# Editing a minibinder against an RteC domain-containing protein

A tyrosine projects from a helix near the target's N terminus, and the starting binder reaches it from both its first and third helices. The target is an RteC domain-containing protein from Bacteroidales, possibly a single domain of it, and the binder is a three-helix design of 74 residues.

Target sequence: MKPQISSKLIYYNSIYNIELKRPTGSDDVQTQYYVSELDSLTTFFNQNLTFYQYYRTNACYLDDKYFLRGKPDIHLIIDNSFFDSDPQFSTSYDFKVAKILANELIKIYLTNRIKELTNEGLRKRNQGSCCQMTWTGSKRGLVELIYAFDTCGAFDKGNTDIKTIAVNFEKMFNIDLGDFYHIYMEIKGRKINRTRYLDILQKNLLRRMEEED

Starting binder: NSQLDILRELLYERIDVLEEEVDEIPGDNEDLQAALQRIEDKADDPEGFDKSISRELQNELVVVMKIILERENQ

This is the structural model for those sequences.
Amino acid sequence: MKPQISSKLIYYNSIYNIELKRPTGSDDVQTQYYVSELDSLTTFFNQNLTFYQYYRTNACYLDDKYFLRGKPDIHLIIDNSFFDSDPQFSTSYDFKVAKILANELIKIYLTNRIKELTNEGLRKRNQGSCCQMTWTGSKRGLVELIYAFDTCGAFDKGNTDIKTIAVNFEKMFNIDLGDFYHIYMEIKGRKINRTRYLDILQKNLLRRMEEED
Amino acid sequence: NSQLDILRELLYERIDVLEEEVDEIPGDNEDLQAALQRIEDKADDPEGFDKSISRELQNELVVVMKIILERENQ
Repeated sequence: MKPQISSKLIYYNSIYNIELKRPTGSDDVQTQYYVSELDSLTTFFNQNLTFYQYYRTNACYLDDKYFLRGKPDIHLIIDNSFFDSDPQFSTSYDFKVAKILANELIKIYLTNRIKELTNEGLRKRNQGSCCQMTWTGSKRGLVELIYAFDTCGAFDKGNTDIKTIAVNFEKMFNIDLGDFYHIYMEIKGRKINRTRYLDILQKNLLRRMEEED
Repeated sequence: NSQLDILRELLYERIDVLEEEVDEIPGDNEDLQAALQRIEDKADDPEGFDKSISRELQNELVVVMKIILERENQ
């Protein structure tokens, strides 16, 4: 598995555990929690400084020492223990590279979450209206809807192009779809149920109607 | 509930990464695609999704990832 892909998987697993353990409470309580997690990354960084400097300089004079397979020597966030116990995640040094990349992404995530909590507090003090929605459903589901609307020509008598539809949905729902064409191609390539989100929407709406009968 | 929404979002993003990895494995991997689809179906259920289910789905994603690694190593 490529270090960039392993780092994304480590990143998402780490963020999942961080969010699972996040306390409920005020913005200050949540901010302090995120700061403590960020401090833990600094500790990891300090404990692995020599290897990190080697990686950052792209030096290869220690490659035989760092990239020998089958010798796990890994310091993880506590809830990533399954990566430690599986030798199929390659050598300890390949895993160290993936961890360093993941920890950079985690640092960005935590910094952004802290900034969002601060900005939300400022907005709440100045907020005079309530037109904000955030999409918390499936990103793939939203892409499915965008392509469905484009196909049936739902906007401007079919004259609005799909990129304009996507940009407006991103703005309205406060979400970044990224390369939504790639996401669509993955949906199209499914061997089972290519319109899954539409089916769920239909099922849930019919269920609601039946309950109101 | 913002915590459950964030947990669900993280599951979706991890599913997306694993679907990309499955697409790069040579051959027919319909079983992995079906497993990821089943996990996404459970995450999409507004009445059934809670912290306990999210933990189960997270564990299922680890199993899928291990199988992907096995098939990439041949």

Every structure and binding effect described here is computed, not measured. Each variant is built on the best design so far, the incumbent, and compared with it. Edits always refer to the binder.

## 1. p.Leu18Trp, p.Glu30Asp and p.Gln37Trp

There is reason to expect that these edits make binding weaker. Binder Leu18, in helix 1, originally rests on target Leu9. In helix 2, Gln37 lies against target Arg196, while Glu30 has no lasting partner. The variant cannot be placed reliably, so its new contacts are unknown. The bulky tryptophans may crowd the interface, but no edit can be singled out. The starting design remains the incumbent.

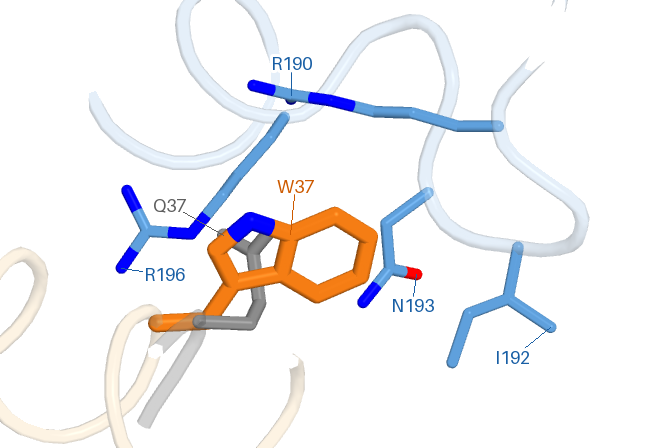
The p.Gln37Trp site with target Arg190, Ile192, Asn193 and Arg196, showing the old side chain in gray, the new one in orange and target residues in blue. Here and below, any dashes link polar atoms that lie close in one sampled model; some don't hold up in repeat predictions, and the text doesn't count them.

## 2. p.Arg55Gln

This variant is predicted to bind more strongly than the incumbent. Position 55, in helix 3, keeps its backbone hydrogen bond to target Tyr16, and the glutamine also settles against target Leu20. Elsewhere, binder Glu40 loses its packing against target Arg196. A neutral side chain plausibly suits this hydrophobic patch better than a charged one. The edit is carried forward.

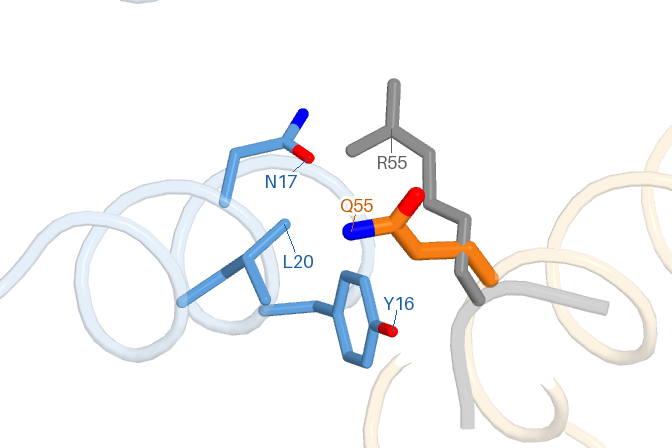
The p.Arg55Gln edit with target Tyr16, Asn17 and Leu20.

## 3. p.Arg14Met, p.Glu21Met and p.Leu69Glu

The modelled interaction with the target benefits greatly. In helix 1, binder Arg14 lies against target Tyr12 and Asn13 and hydrogen-bonds to the latter. Methionine gives up that bond but extends the packing to target Leu9 and Tyr16. Binder Met21, further along the helix, meets target Ile5 as the glutamate does, while Glu69 in helix 3 drops the leucine's contact with target Met1. Binder Glu13 and Gln58 gain hydrogen bonds to target Tyr12 and Asn17, respectively.

Flexible, nonpolar methionines probably fit this largely hydrophobic helix face better than charged residues, though the credit cannot be divided here. All three edits are carried forward.

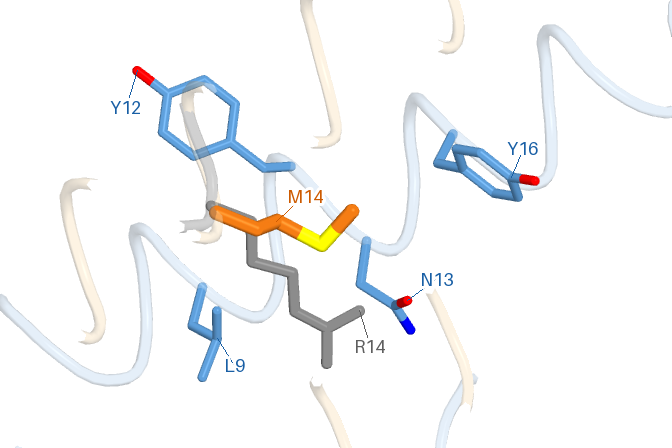
The p.Arg14Met edit with target Leu9, Tyr12, Asn13 and Tyr16, the old binder overlaid on the new pose.

## 4. p.Gln3Glu, p.Gln33Glu and p.Glu47Arg

The prediction for this set is impaired binding. Binder Gln3, at the start of helix 1, hydrogen-bonds to the backbone of target Glu19 and Leu20. Glutamate lacks the amide donor and only grazes them. Position 33, in helix 2, moves into closer contact with target Ile192. In the binder's loop, Arg47 turns a likely repulsion from target Glu211 into a salt bridge, but sits near the positive target Arg207. The lost hydrogen bonding or the new repulsion could explain the decline. The incumbent stays.

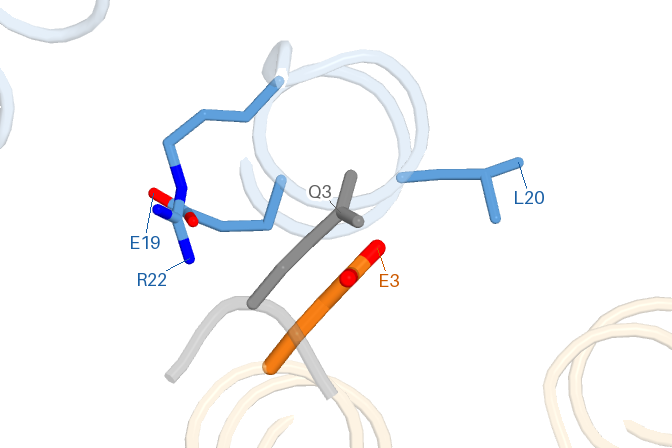
The p.Gln3Glu edit with target Glu19, Leu20 and Arg22.

## 5. p.Met65Trp

With this edit, the binder is expected to hold the target more strongly. Binder Met65, in helix 3, touches target Leu9, whereas tryptophan covers both Leu9 and Ile10. Binder Val17 also regains contact with target Leu9. The broad ring appears to bury enough hydrophobic surface to outweigh some losses: binder Met14 leaves target Tyr16, Gln55 leaves target Leu20, and Glu20 approaches the similarly charged target Glu186. The edit is carried forward.

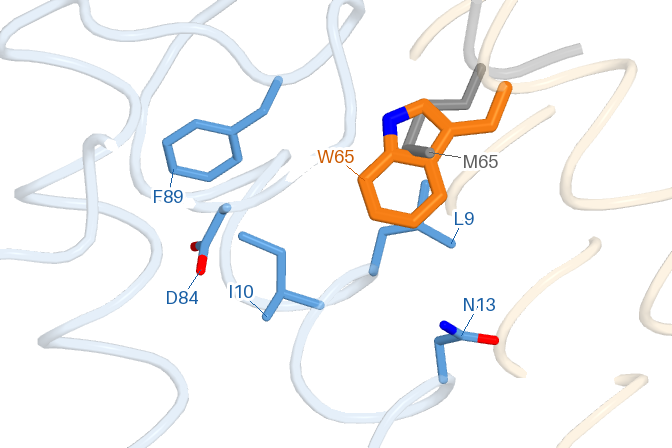
The p.Met65Trp edit with target Leu9, Ile10, Asn13, Asp84 and Phe89.

## 6. p.Asp5Glu, p.Asp23Glu and p.Val62Met

There is reason to expect binding that is neither stronger nor weaker. In helix 1, the longer Glu5 loses the aspartate's contact with target Thr136, and Glu23, previously unengaged, just brushes target Lys191. In helix 3, Met62 firms up the valine's faint contact with target Asn13. These small gains and losses may cancel, or may simply matter little. The incumbent stays.

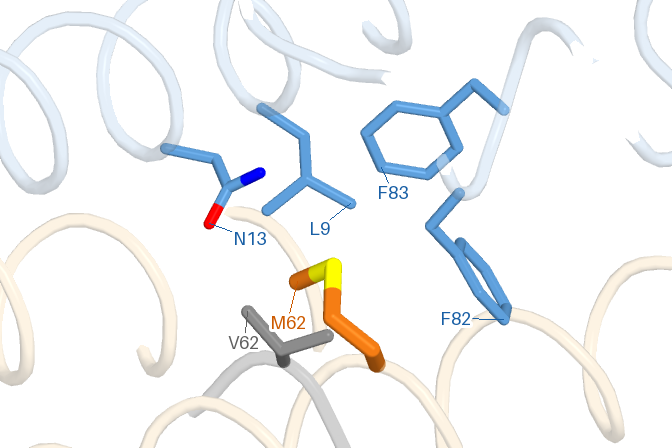
The p.Val62Met edit with target Leu9, Asn13, Phe82 and Phe83.

## 7. p.Asp5Thr, p.Ser54Phe and p.Gln58Tyr

This variant is predicted to bind far less strongly than the incumbent. Binder Asp5 normally touches target Thr136. In helix 3, Ser54 hydrogen-bonds to target Tyr16, and Gln58 lies against the same ring while bonding to target Asn13 and Asn17. No dependable arrangement emerges after the edits. Large aromatic side chains probably disrupt this close polar network, although the threonine's share is unknown. The edits are dropped.

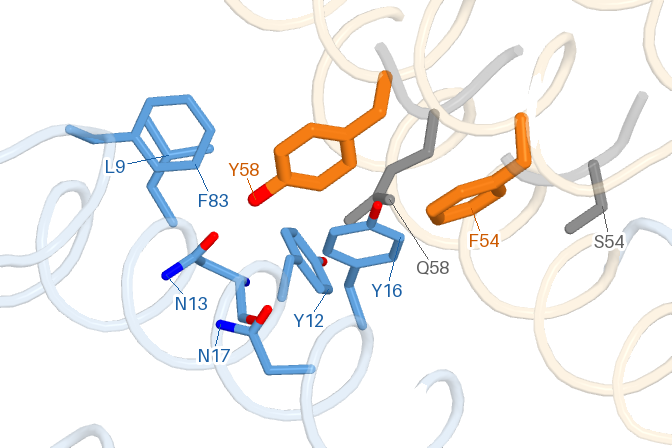
The p.Gln58Tyr and p.Ser54Phe sites with target Leu9, Tyr12, Asn13, Tyr16, Asn17 and Phe83.

## 8. p.Leu10Phe, p.Glu20Trp and p.Glu40Tyr

The modelled interaction suffers. Binder Leu10, in helix 1, rests on target Ile15 and Tyr16. Phenylalanine keeps Ile15 but trades Tyr16 for target Tyr12 and Tyr109. In the same helix, Trp20 removes the charge near target Glu186 and reaches target Ile5. In helix 2, Tyr40 gives up the glutamate's salt bridge to target Arg196 and its contact with Ile200, instead meeting target Ile192 and hydrogen-bonding to Asn193.

Binder Glu13 also loses its hydrogen bond to target Tyr12. The new contacts apparently fail to repay those displaced, and the incumbent stays.

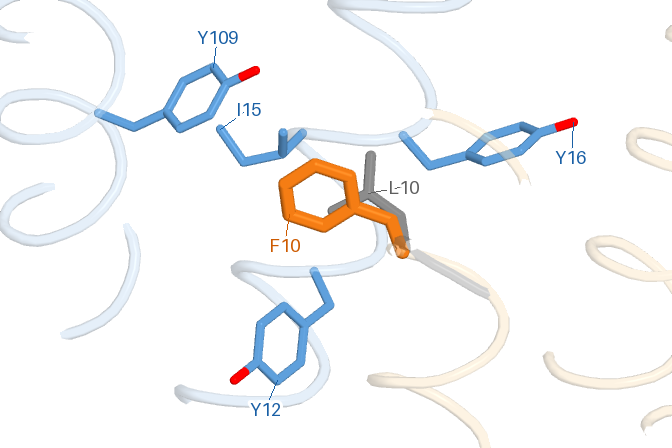
The p.Leu10Phe edit with target Tyr12, Ile15, Tyr16 and Tyr109, the old binder overlaid on the new pose.

## 9. p.Asp44Asn

The prediction is essentially unaltered binding. In helix 2, asparagine retains the aspartate's contact with target Ile200, and a backbone hydrogen bond forms with target Asn204. The side chains are similar in shape, so the charge here seems dispensable. The extra bond brings no clear benefit, and the incumbent stays.

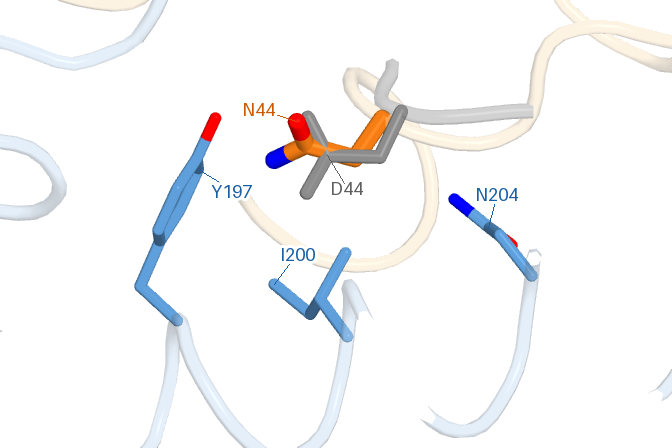
The p.Asp44Asn edit with target Tyr197, Ile200 and Asn204.

## 10. p.Leu11Val, p.Glu19Lys and p.Glu47Ala

Edited this way, the binder is expected to bind about as strongly. In helix 1, the shorter Val11 largely withdraws from target Tyr16, and Lys19 forfeits the glutamate's salt bridges to target Arg190 and Arg196. In the loop, Ala47 removes the negative charge near target Glu211 and makes no contact. The binder shifts, bringing its Glu24 against target Met1 and Ile5. Reduced repulsion might offset the losses, or the salt bridges may contribute little. The incumbent stays.

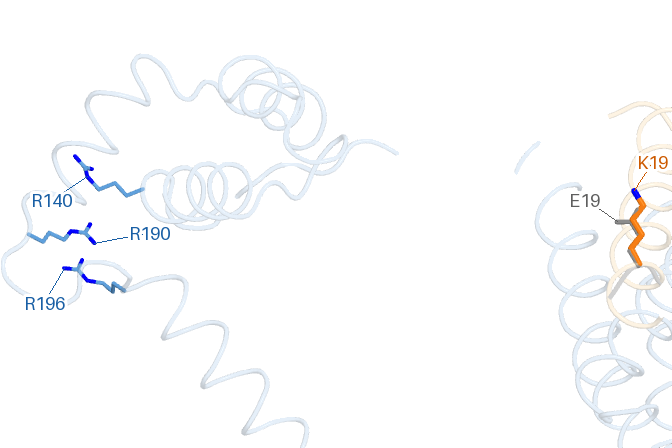
The p.Glu19Lys edit with target Arg140, Arg190 and Arg196.

## 11. p.Tyr12Asn

There is reason to expect little change in binding. The binder's Tyr12, in helix 1, leans on Ser138 in a target loop, which the smaller asparagine scarcely reaches. This suggests that the ring adds little at this edge of the site. The incumbent stays.

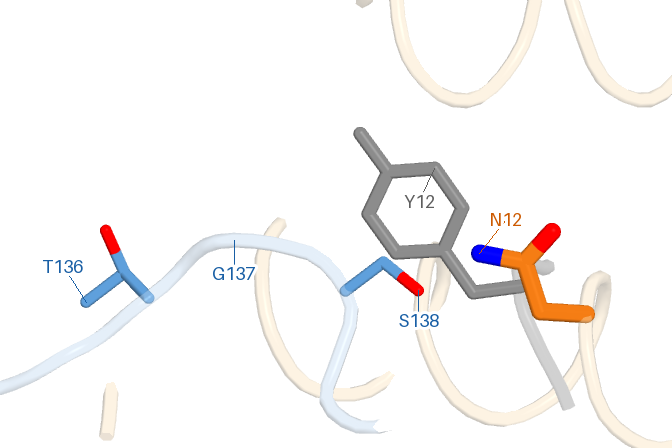
The p.Tyr12Asn edit with target Thr136, Gly137 and Ser138.

## 12. p.Glu69Asp

This variant is predicted to bind about as strongly as the incumbent. Binder Glu69, late in helix 3, has no persistent partner, while aspartate touches target Phe89. A short carboxylate probably gains little from an aromatic neighbor. The edit is dropped.

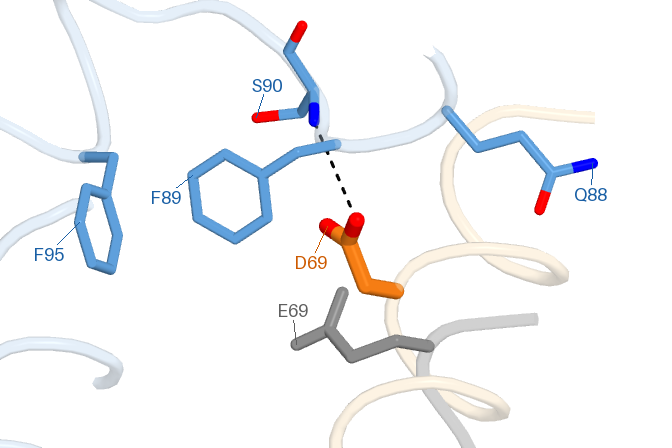
The p.Glu69Asp edit with target Gln88, Phe89, Ser90 and Phe95.

## 13. p.Trp65Ile

The modelled interaction suffers. Isoleucine at this helix 3 position keeps target Leu9 but loses Ile10, resembling the earlier methionine. Renewed contacts from binder Gln55 to target Leu20 and from binder Glu69 to target Met1 do not compensate. Hydrophobicity alone seems insufficient without the tryptophan's reach, and Trp65 stays.

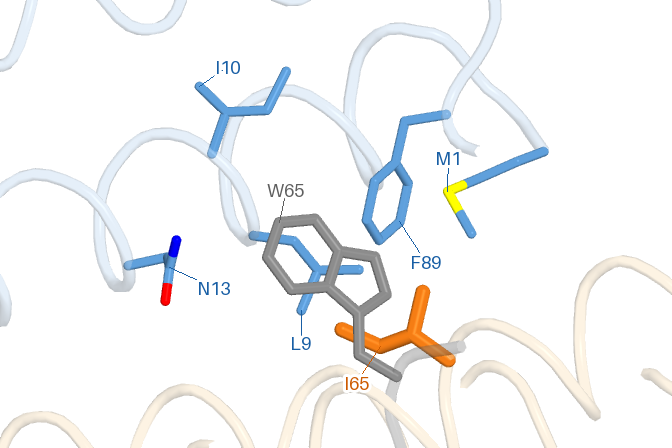
The p.Trp65Ile edit with target Met1, Leu9, Ile10, Asn13 and Phe89.

## 14. p.Met21Ser

The prediction is impaired binding. In the incumbent, binder Met21 in helix 1 spans target Met1, Ile5 and Leu9. Serine retains only Ile5 and adds a hydrogen bond to target Lys8. The binder shifts, its Met14 leaving target Leu9 and Asn13 and its Leu10 leaving target Tyr16. The long nonpolar side chain therefore appears to help seat the whole helix. Met21 stays.

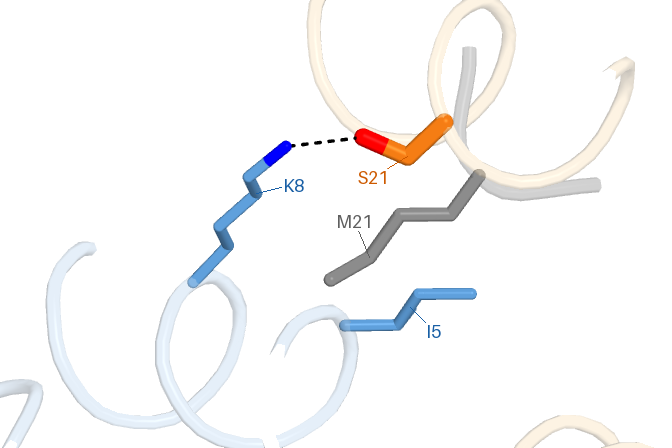
The p.Met21Ser edit with target Ile5 and Lys8, the old binder overlaid on the new pose.

## 15. p.Lys66Arg

With this edit, the binder is expected to bind about as strongly. Binder Lys66, in helix 3, makes no regular contact, whereas arginine lies against target Phe89. A guanidinium group can pair well with an aromatic ring, but as in variant 12, reaching this one brings no evident gain. The incumbent stays.

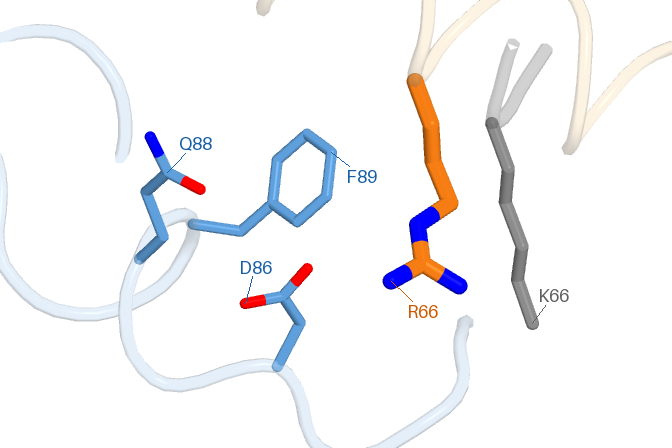
The p.Lys66Arg edit with target Asp86, Gln88 and Phe89.

## 16. p.Gln55Met

There is reason to expect binding that is neither stronger nor weaker. Methionine preserves the backbone hydrogen bond from helix 3 to target Tyr16 and restores contact with target Leu20, while binder Glu19 loses its salt bridge to target Arg190. With glutamine and methionine faring alike, the gain in variant 2 may owe more to removing arginine than to touching target Leu20. The incumbent stays.

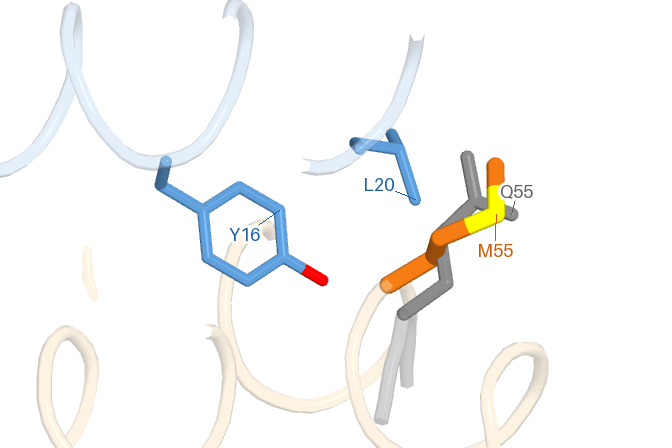
The p.Gln55Met edit with target Tyr16 and Leu20.

## The resulting design

The best design overall is variant 5, which carries p.Arg14Met, p.Glu21Met, p.Arg55Gln, p.Met65Trp and p.Leu69Glu. It is predicted to bind far more strongly than the starting design, with a confidently modelled interface.

Final binder: NSQLDILRELLYEMIDVLEEMVDEIPGDNEDLQAALQRIEDKADDPEGFDKSISQELQNELVVVWKIIEERENQ

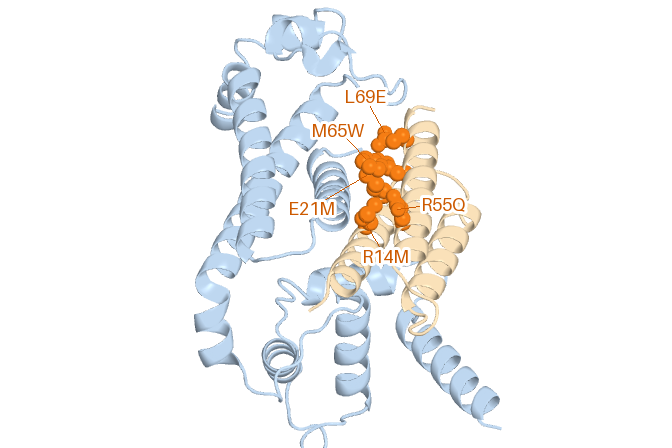
The whole final complex, with the target in pale blue, the binder in pale orange and side chains that differ from the start as orange spheres.

## What this target wants

The predictions favor nonpolar coverage of the target's N-terminal helix, from Ile5 through Leu9 and Ile10 to Tyr16. The clearest preferences are for a long hydrophobic side chain at binder position 21 and a broad aromatic one at 65, since serine and isoleucine, respectively, fare worse. Binder Leu7, Leu10, Met14, Val17 and Leu18 complete this surface, although their separate contributions are untested.

Around target Tyr16, Asn13 and Asn17, the predictions favor keeping the polar binder residues Ser54 and Gln58, with a neutral residue at 55. Binder Gln3, which bonds to the target backbone, and Glu40, which pairs with target Arg196, also look worth retaining, though both are changed only in combination with other edits.

Binder positions 12, 44, 66 and 69 tolerate the single substitutions tried, and extra contact with target Phe89 offers no predicted advantage. The main thing to avoid is adding bulk where the fit is already close: sets that put aromatic rings at binder positions 18 and 37, at 54 and 58, or at 10, 20 and 40 are all predicted to bind less well.